# Nanobody mutations against a deazaflavin-dependent oxidoreductase

The target was a nitroreductase family deazaflavin-dependent oxidoreductase from the Terrabacteria group.

Target sequence: MGQSQRDMRAALQRRSEIEITVKGRNSGRSYSYPVWFVLEGEALYLLPVRGTETGWYKNLRQAPTLQVRAGQQALTANVRLIEDQSRVAAIAERFREKYGASQIQTYYPLINVAVEVPLTGRPG

Starting nanobody, numbered sequentially along the chain: DVQLVESGGGVVQPGGSLRLSCVASGYGVESLDMGWYRQAPGKEREKVAHIDINLKITYADSAKGRFTISRDESKNTVYLQMNSLRPEDTAAYYCRAERFPSFRDYWGQGTLVTVSS

Here is the predicted structure of the unmutated complex.
Amino acid sequence: MGQSQRDMRAALQRRSEIEITVKGRNSGRSYSYPVWFVLEGEALYLLPVRGTETGWYKNLRQAPTLQVRAGQQALTANVRLIEDQSRVAAIAERFREKYGASQIQTYYPLINVAVEVPLTGRPG
Amino acid sequence: DVQLVESGGGVVQPGGSLRLSCVASGYGVESLDMGWYRQAPGKEREKVAHIDINLKITYADSAKGRFTISRDESKNTVYLQMNSLRPEDTAAYYCRAERFPSFRDYWGQGTLVTVSS
Repeated sequence: MGQSQRDMRAALQRRSEIEITVKGRNSGRSYSYPVWFVLEGEALYLLPVRGTETGWYKNLRQAPTLQVRAGQQALTANVRLIEDQSRVAAIAERFREKYGASQIQTYYPLINVAVEVPLTGRPG
Repeated sequence: DVQLVESGGGVVQPGGSLRLSCVASGYGVESLDMGWYRQAPGKEREKVAHIDINLKITYADSAKGRFTISRDESKNTVYLQMNSLRPEDTAAYYCRAERFPSFRDYWGQGTLVTVSS
């Protein structure tokens, strides 16, 4: 694990929220989205709040690259889209442990996909 | 952070229509609970219409049947279509966004709507 990966991991461990930036599939413009996440192993995991219907998730289906910003740390990564329902359910349980089941029930009406962001992406 | 810029206000006769736009910058609108509020002189600011990040829409009673809120993610914009306007709709109209998560409020500068004969 390189120094930039350790720095990003440390930043993620201190935070409940990060910012992702995703390029729009129609406009080509990039937008940022504050998101919740869980850190597990050498990746962080995201849940799009409307699952596969979420706009930035659809953008990732077309181009699976995003930037993560956590404080002063940033990385750009190629992401993996997780559609295996047993893996999605396990990730959702980690979200419930971190943020509380009530909060997840309130804000995530559809949990049918997750996004894996490897920490081995390029710094910046 | 989010900046909100409203447009589309103006002077219109009773029974007329206006379409207000609120363009968001910085964050994508799908991470924003967004709504339209209005404030007439001497009155408290009141909610007119709201669309949350899950596309759930609510209207104030005074707006139901006449106003329609909508979201266009490709233009990062929320609209308020106002039909059958009445003099009592005269107000400054403000776009408000509340981001998810960590719920910070953002307000636009407002756009004036005057309904007069």

All structures and outcomes here were computed, and none was checked by experiment.

## Round 1: L55W

The predicted outcome of L55W for engagement of the target was a large loss. In CDR2 of the parent, Leu55 had rested against target Arg50, whereas the variant could not be placed reliably. Tryptophan can stack with arginine, but its bulk may have been hard to accommodate here.

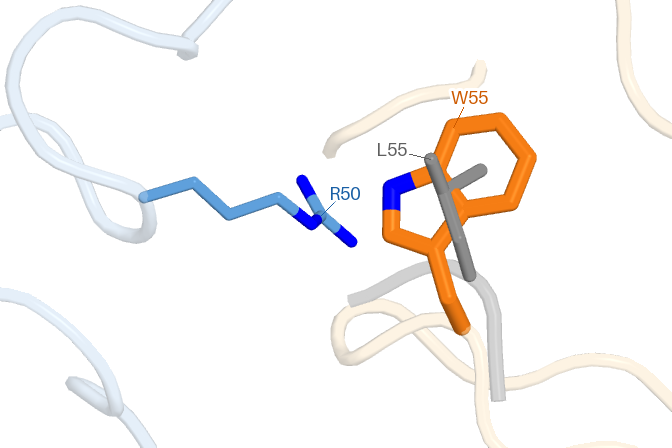
L55W beside target Arg50, with the old side chain gray, the new one orange and target residues blue. The close-ups each come from a single predicted structure, whose polar contacts are dashed; the text goes by what most predictions agree on, which may be fewer bonds.

## Round 2: N54F/F103S

Predicted binding strength for the N54F/F103S variant was lower than for the parent. Asn54 in CDR2 had touched target Arg50 and Pro109, and Phe103 in CDR3 had touched target Tyr107. With a ring added at one site and removed at the other, no dependable binding arrangement emerged. Either mutation could have been responsible.

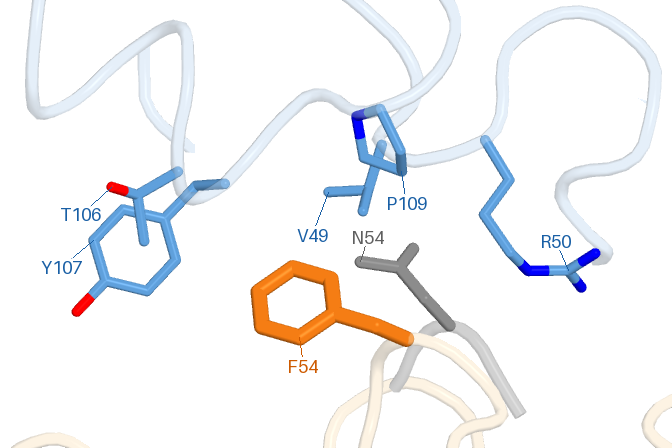
N54F with target Val49, Arg50, Tyr107 and Pro109.

## Round 3: P101T

Predicted affinity after P101T was greatly improved. Pro101 in CDR3 had lain against target Glu17, Pro34, Val35 and Trp36. Threonine kept most of that contact and added hydrogen bonds to Glu17 and, through its backbone, to Trp36. Proline has neither a hydroxyl nor a backbone NH, so the new donors probably explained the gain.

Elsewhere, binder Ser31 reached target Tyr33 and binder Ile53 reached target Val49. Binder Gly26 lost its backbone hydrogen bond to target Ser32, and binder Phe103 left target Tyr107. This variant became the parent.

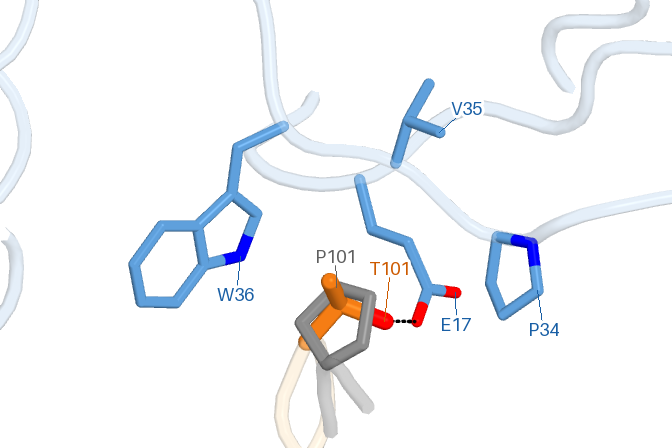
P101T with target Glu17, Pro34, Val35 and Trp36.

## Round 4: F100M

For F100M, the computed outcome was a large loss of engagement. Phe100 in CDR3 had sat against a hydrophobic patch formed by target Trp36, Val49 and Tyr107. The methionine variant had no convincing placement, suggesting that a flexible hydrophobic chain could not stand in for a flat ring.

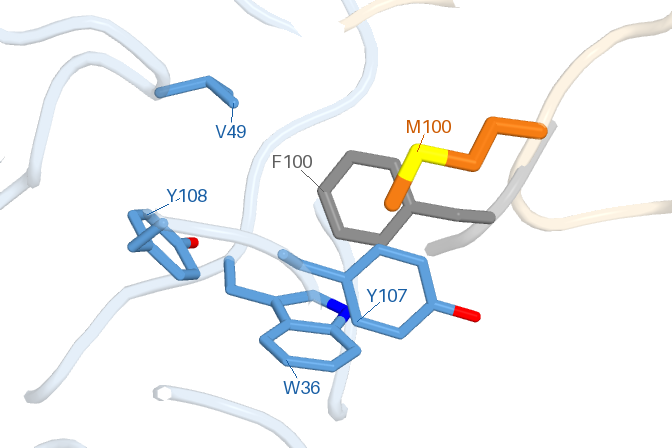
F100M with target Trp36, Val49, Tyr107 and Tyr108.

## Round 5: T101M

Modelled binding for the T101M variant seemed far weaker than for the parent. Binder Thr101 had fitted against target Glu17, Val35 and Trp36, hydrogen bonding to both Glu17 and Trp36. With methionine, the complex was uncertain. Losing the hydroxyl beside the target's carboxylate was a plausible cost.

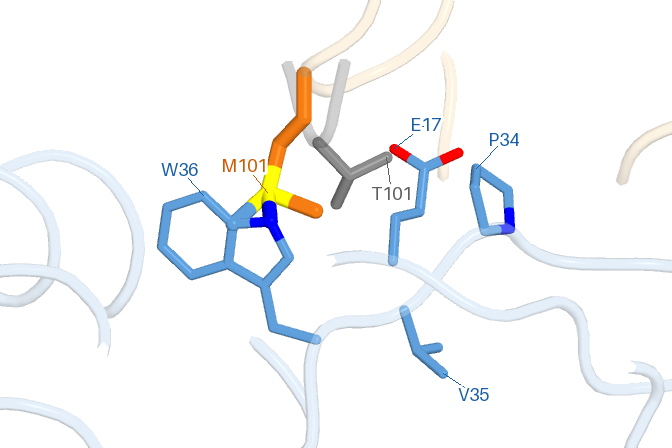
T101M with target Glu17, Pro34, Val35 and Trp36.

## Round 6: F100W

Expected affinity after F100W was essentially unchanged. Like the binder's phenylalanine, tryptophan covered target Trp36, Val49 and Tyr107, and it also reached Tyr108 and hydrogen bonded to the Pro34 backbone. Binder Gly26 regained its bond to target Ser32, and binder Ser31 touched target Pro34.

However, binder Thr101 lost its backbone bond to target Trp36, and binder Ser102 lost its hydrogen bond to target Glu17. The gains and losses apparently cancelled, and the parent was kept.

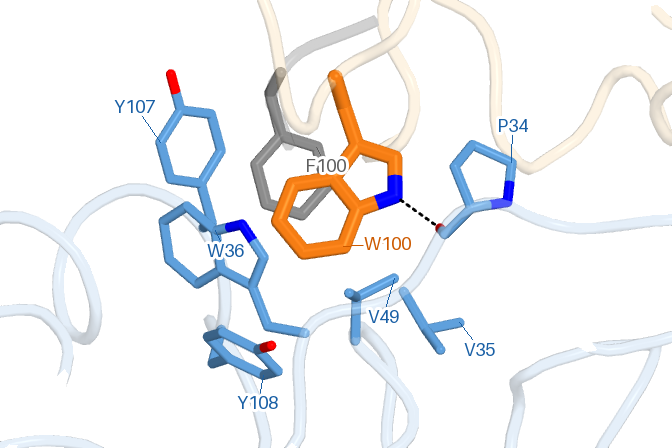
F100W with target Pro34, Trp36, Val49, Tyr107 and Tyr108.

## Round 7: R99N/T101M

The predicted effect of R99N/T101M on engagement was a loss. In CDR3, Arg99 had formed a salt bridge with target Glu17. Asparagine replaced this with a neutral hydrogen bond and still touched target Pro34. Binder Met101 lay against target Glu17, Pro34, Val35 and Trp36 but made none of threonine's hydrogen bonds. Binder Phe100 also left target Val49, and binder Ser102 no longer bonded to Glu17.

Weaker polar pairing around Glu17 probably contributed. Methionine could evidently fit in this setting, though the contacts did not explain why the pair suffered less than T101M alone.

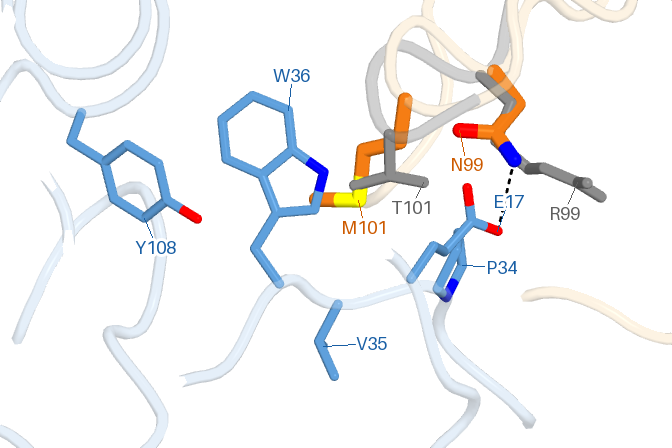
R99N/T101M with target Glu17, Pro34, Val35 and Trp36.

## Round 8: E30K/R99V

Binding strength for E30K/R99V was computed to be far below the parent's, with no reliable complex. Glu30 in CDR1 had touched target Tyr33 and Gly55 and hydrogen bonded to the backbone of Gly55 and Trp56. Lysine reversed its charge and could not accept such bonds, while valine removed binder Arg99's salt bridge to target Glu17. The two effects could not be separated.

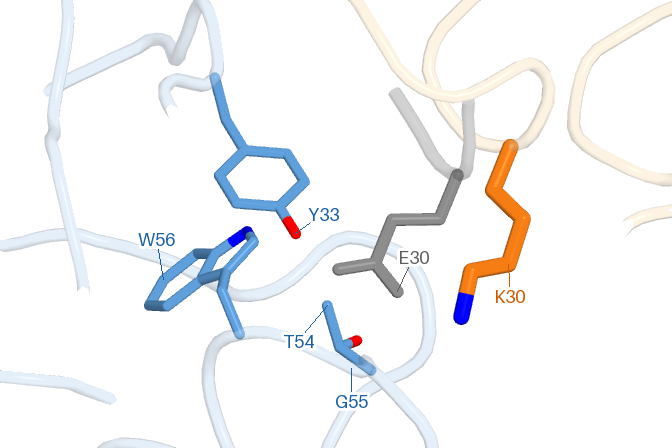
E30K with target Tyr33, Thr54, Gly55 and Trp56.

## Round 9: F100G

Predicted affinity after F100G was sharply reduced. Glycine left no side chain where the binder's ring had met target Trp36, Val49 and Tyr107, and the nanobody's position became uncertain. Uncovering that patch and loosening CDR3 were both likely costs.

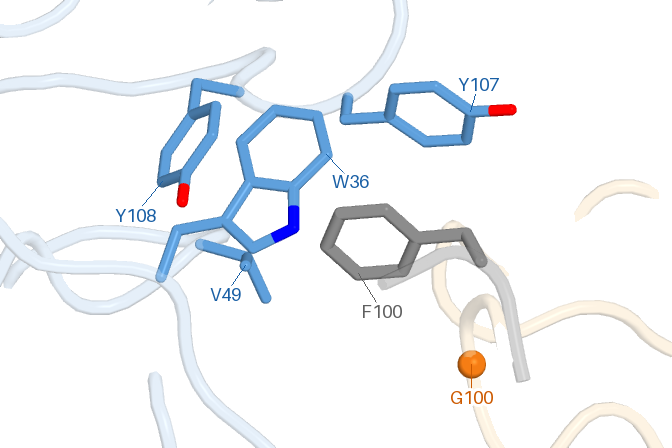
F100G with target Trp36, Val49, Tyr107 and Tyr108.

## Round 10: N54T

The modelled outcome of N54T was no real change in engagement. Binder Asn54 touched target Pro109 in this parent, and threonine did the same, while binder Gly26 recovered its backbone bond to target Ser32. Either small polar side chain seemed adequate beside this target loop. The mutation was not carried forward.

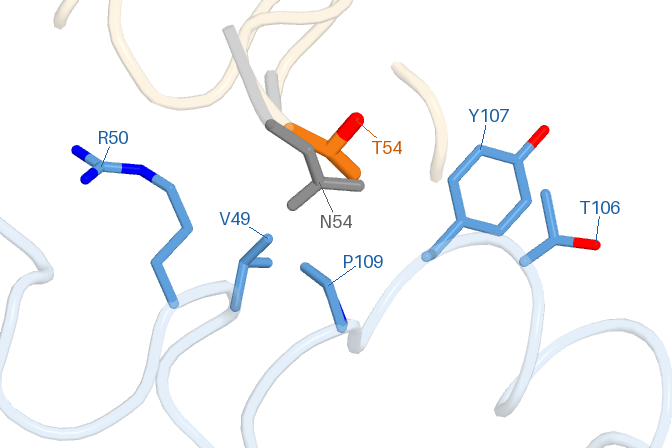
N54T with target Val49, Arg50, Tyr107 and Pro109.

## Round 11: G26N/S31L

Predicted binding for the G26N/S31L variant was much weaker than for the parent. In CDR1, Gly26 had only grazed target Ser32, and Ser31 had touched target Tyr33. The variant gave no trustworthy placement. Larger side chains may have crowded this target strand or reshaped the binder's loop, but neither mutation was tested alone.

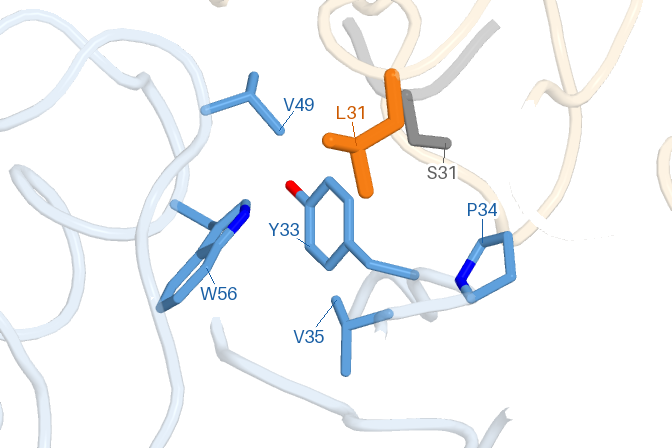
S31L with target Tyr33, Pro34, Val35, Val49 and Trp56.

## Round 12: E30T

Computed affinity after E30T was greatly reduced. Binder Thr30 only brushed target Tyr33, and glutamate's hydrogen bonds to the backbone of target Gly55 and Trp56 were gone. Those residues lie in a helix, where exposed backbone NH groups can suit a carboxylate. Threonine probably lacked both the reach and the charge.

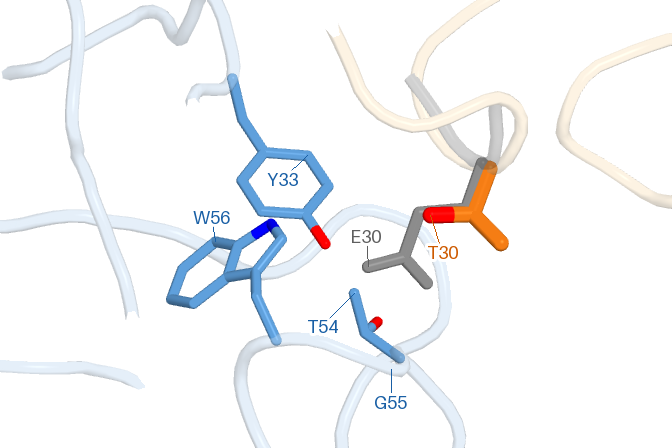
E30T with target Tyr33, Thr54, Gly55 and Trp56.

## Round 13: I57T/F100Y

The predicted outcome of I57T/F100Y for engagement was an improvement. Position 57 in CDR2 made no lasting target contact with either side chain. Binder Tyr100 kept the ring contacts with target Trp36, Val49 and Tyr107. In CDR1, Gly26 regained its backbone bond to target Ser32, Glu30 touched target Thr54, and Ser31 hydrogen bonded to the backbone of target Pro34. Binder Ser102 lost its bond to target Glu17.

A better-seated CDR1 may have helped, but the gain could not be assigned to either mutation. Both were carried into the new parent.

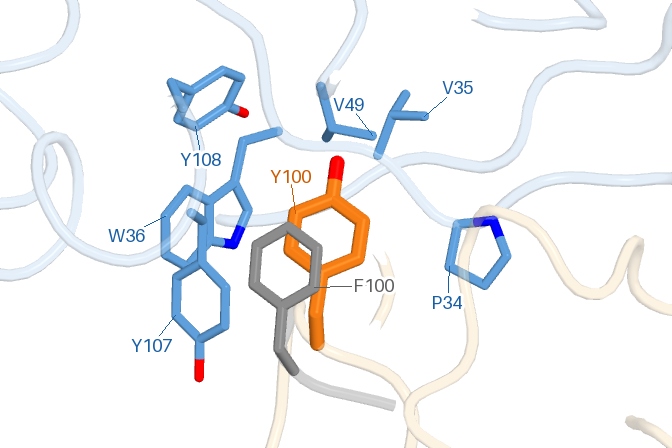
F100Y with target Pro34, Trp36, Val49, Tyr107 and Tyr108.

## Round 14: I53S

Expected binding strength for I53S was far lower than for the parent. Ile53 in CDR2 had leaned on target Val49 and Tyr107, sharing the patch with binder Tyr100. Serine gave no well-defined complex, probably because it was too small and polar to cover that surface.

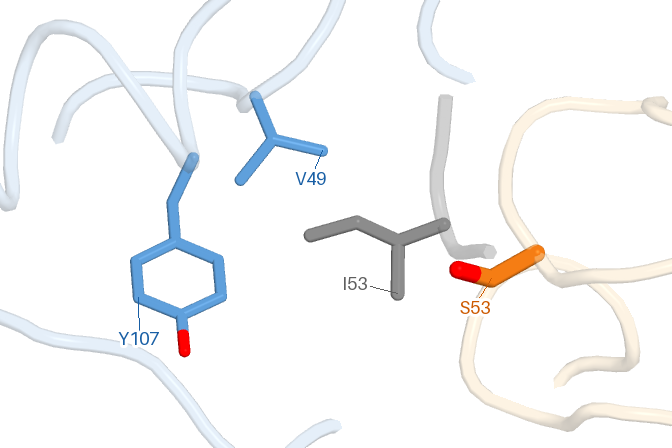
I53S with target Val49 and Tyr107.

## Round 15: R99F/Y100N

Modelled affinity after R99F/Y100N fell steeply, and the nanobody could not be positioned with confidence. In this parent, Arg99 had formed salt bridges with target Glu17 and Glu19, while Tyr100 covered target Trp36, Val49 and Tyr107. The pair put a nonpolar ring by the acids and a small amide by the hydrophobic patch. Either mismatch might have sufficed.

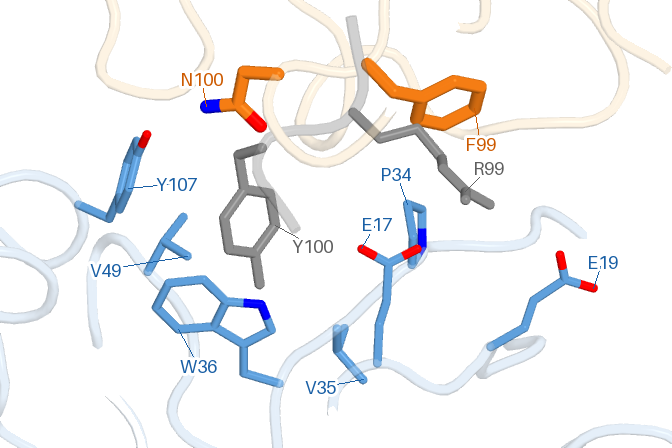
R99F/Y100N with target Glu17, Glu19, Trp36, Val49 and Tyr107.

## Round 16: Y100P

The computed result of Y100P was a large loss of engagement, with no credible binding geometry. Proline removed the aromatic surface that binder Tyr100 had offered to target Trp36, Val49 and Tyr107. Its constrained backbone may also have distorted CDR3.

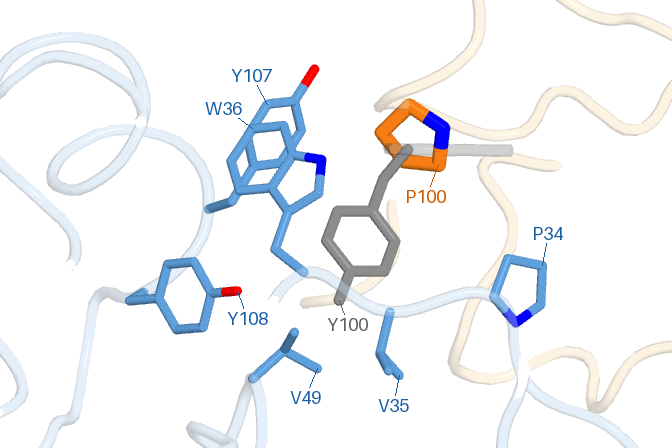
Y100P laid onto the parent's pose, with target Trp36, Val49, Tyr107 and Tyr108.

## Round 17: Y100G

Predicted binding for the Y100G variant seemed far weaker than for the parent. Without the binder's ring against target Trp36, Val49 and Tyr107, the placement was again unreliable. Flexible glycine fared as poorly as rigid proline, which pointed to the missing aromatic side chain as the shared cause.

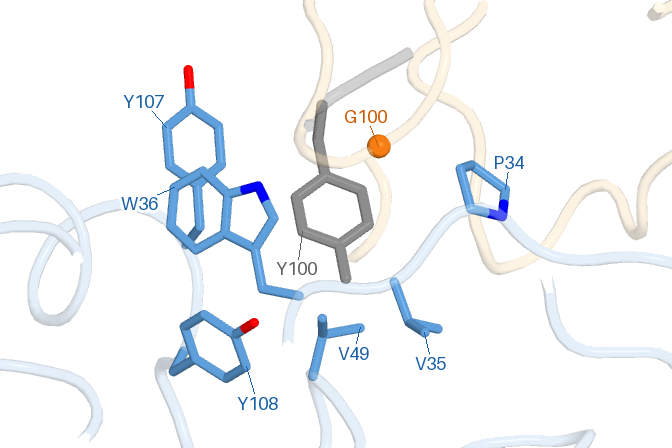
Y100G with target Trp36, Val49, Tyr107 and Tyr108.

## Round 18: F103R

Predicted affinity after F103R was improved. Neither Phe103 in this parent's CDR3 nor the new arginine made a persistent target contact, so the contacts did not explain the gain. Arginine may have suited an exposed position better or influenced the loop's shape. The mutation was kept.

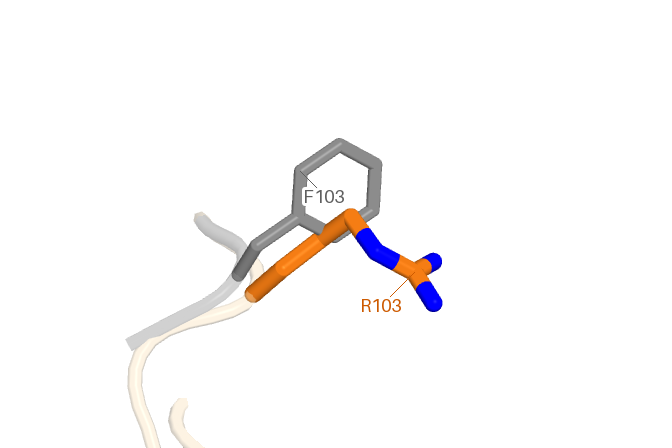
F103R, with no target residue close enough to be drawn.

## The final design and what the target favored

The best design carried I57T/F100Y/P101T/F103R. It was predicted to bind far better than the starting nanobody, with a confidently modelled interface.

Final nanobody: DVQLVESGGGVVQPGGSLRLSCVASGYGVESLDMGWYRQAPGKEREKVAHIDINLKTTYADSAKGRFTISRDESKNTVYLQMNSLRPEDTAAYYCRAERYTSRRDYWGQGTLVTVSS

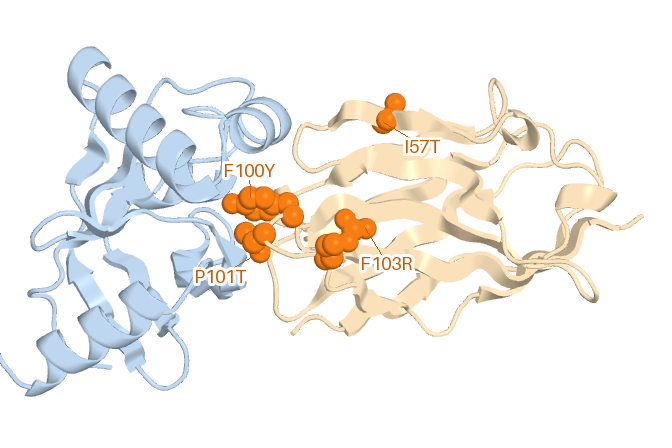
The whole final complex, with the target pale blue, the binder pale orange and side chains that differ from the start as orange spheres.

The predictions favored an aromatic ring at binder position 100, against target Trp36, Val49 and Tyr107. Phenylalanine, tryptophan and tyrosine all served, whereas methionine, glycine and proline did poorly. The same patch appeared to need a hydrophobic side chain such as isoleucine at binder position 53.

Near target Glu17, they favored hydrogen bond donors and positive charge. Threonine at binder position 101 outperformed proline and methionine, bonding to both Glu17 and Trp36. Binder Arg99 supplied a salt bridge and looked worth keeping, although it was only ever replaced alongside another mutation.

In CDR1, they favored glutamate at position 30, which reached the backbone of target Gly55 and Trp56. Binder Gly26 and Gly28 paired backbone to backbone with target Ser32, binder Tyr27 hydrogen bonded to target Glu19, and binder Ser31 bonded to the backbone of target Pro34. Of those supporting residues, only Gly26 and Ser31 were varied, and enlarging them together was unfavorable.

In CDR2, the predictions favored leucine over tryptophan at position 55, beside target Arg50, and accepted asparagine or threonine at position 54. Binder Thr57 and Arg103 came with predicted gains but had no steady target contact. The changes to avoid were stripping cover from the hydrophobic patch, removing the polar partners of target Glu17, and giving up the reach and charge of binder Glu30.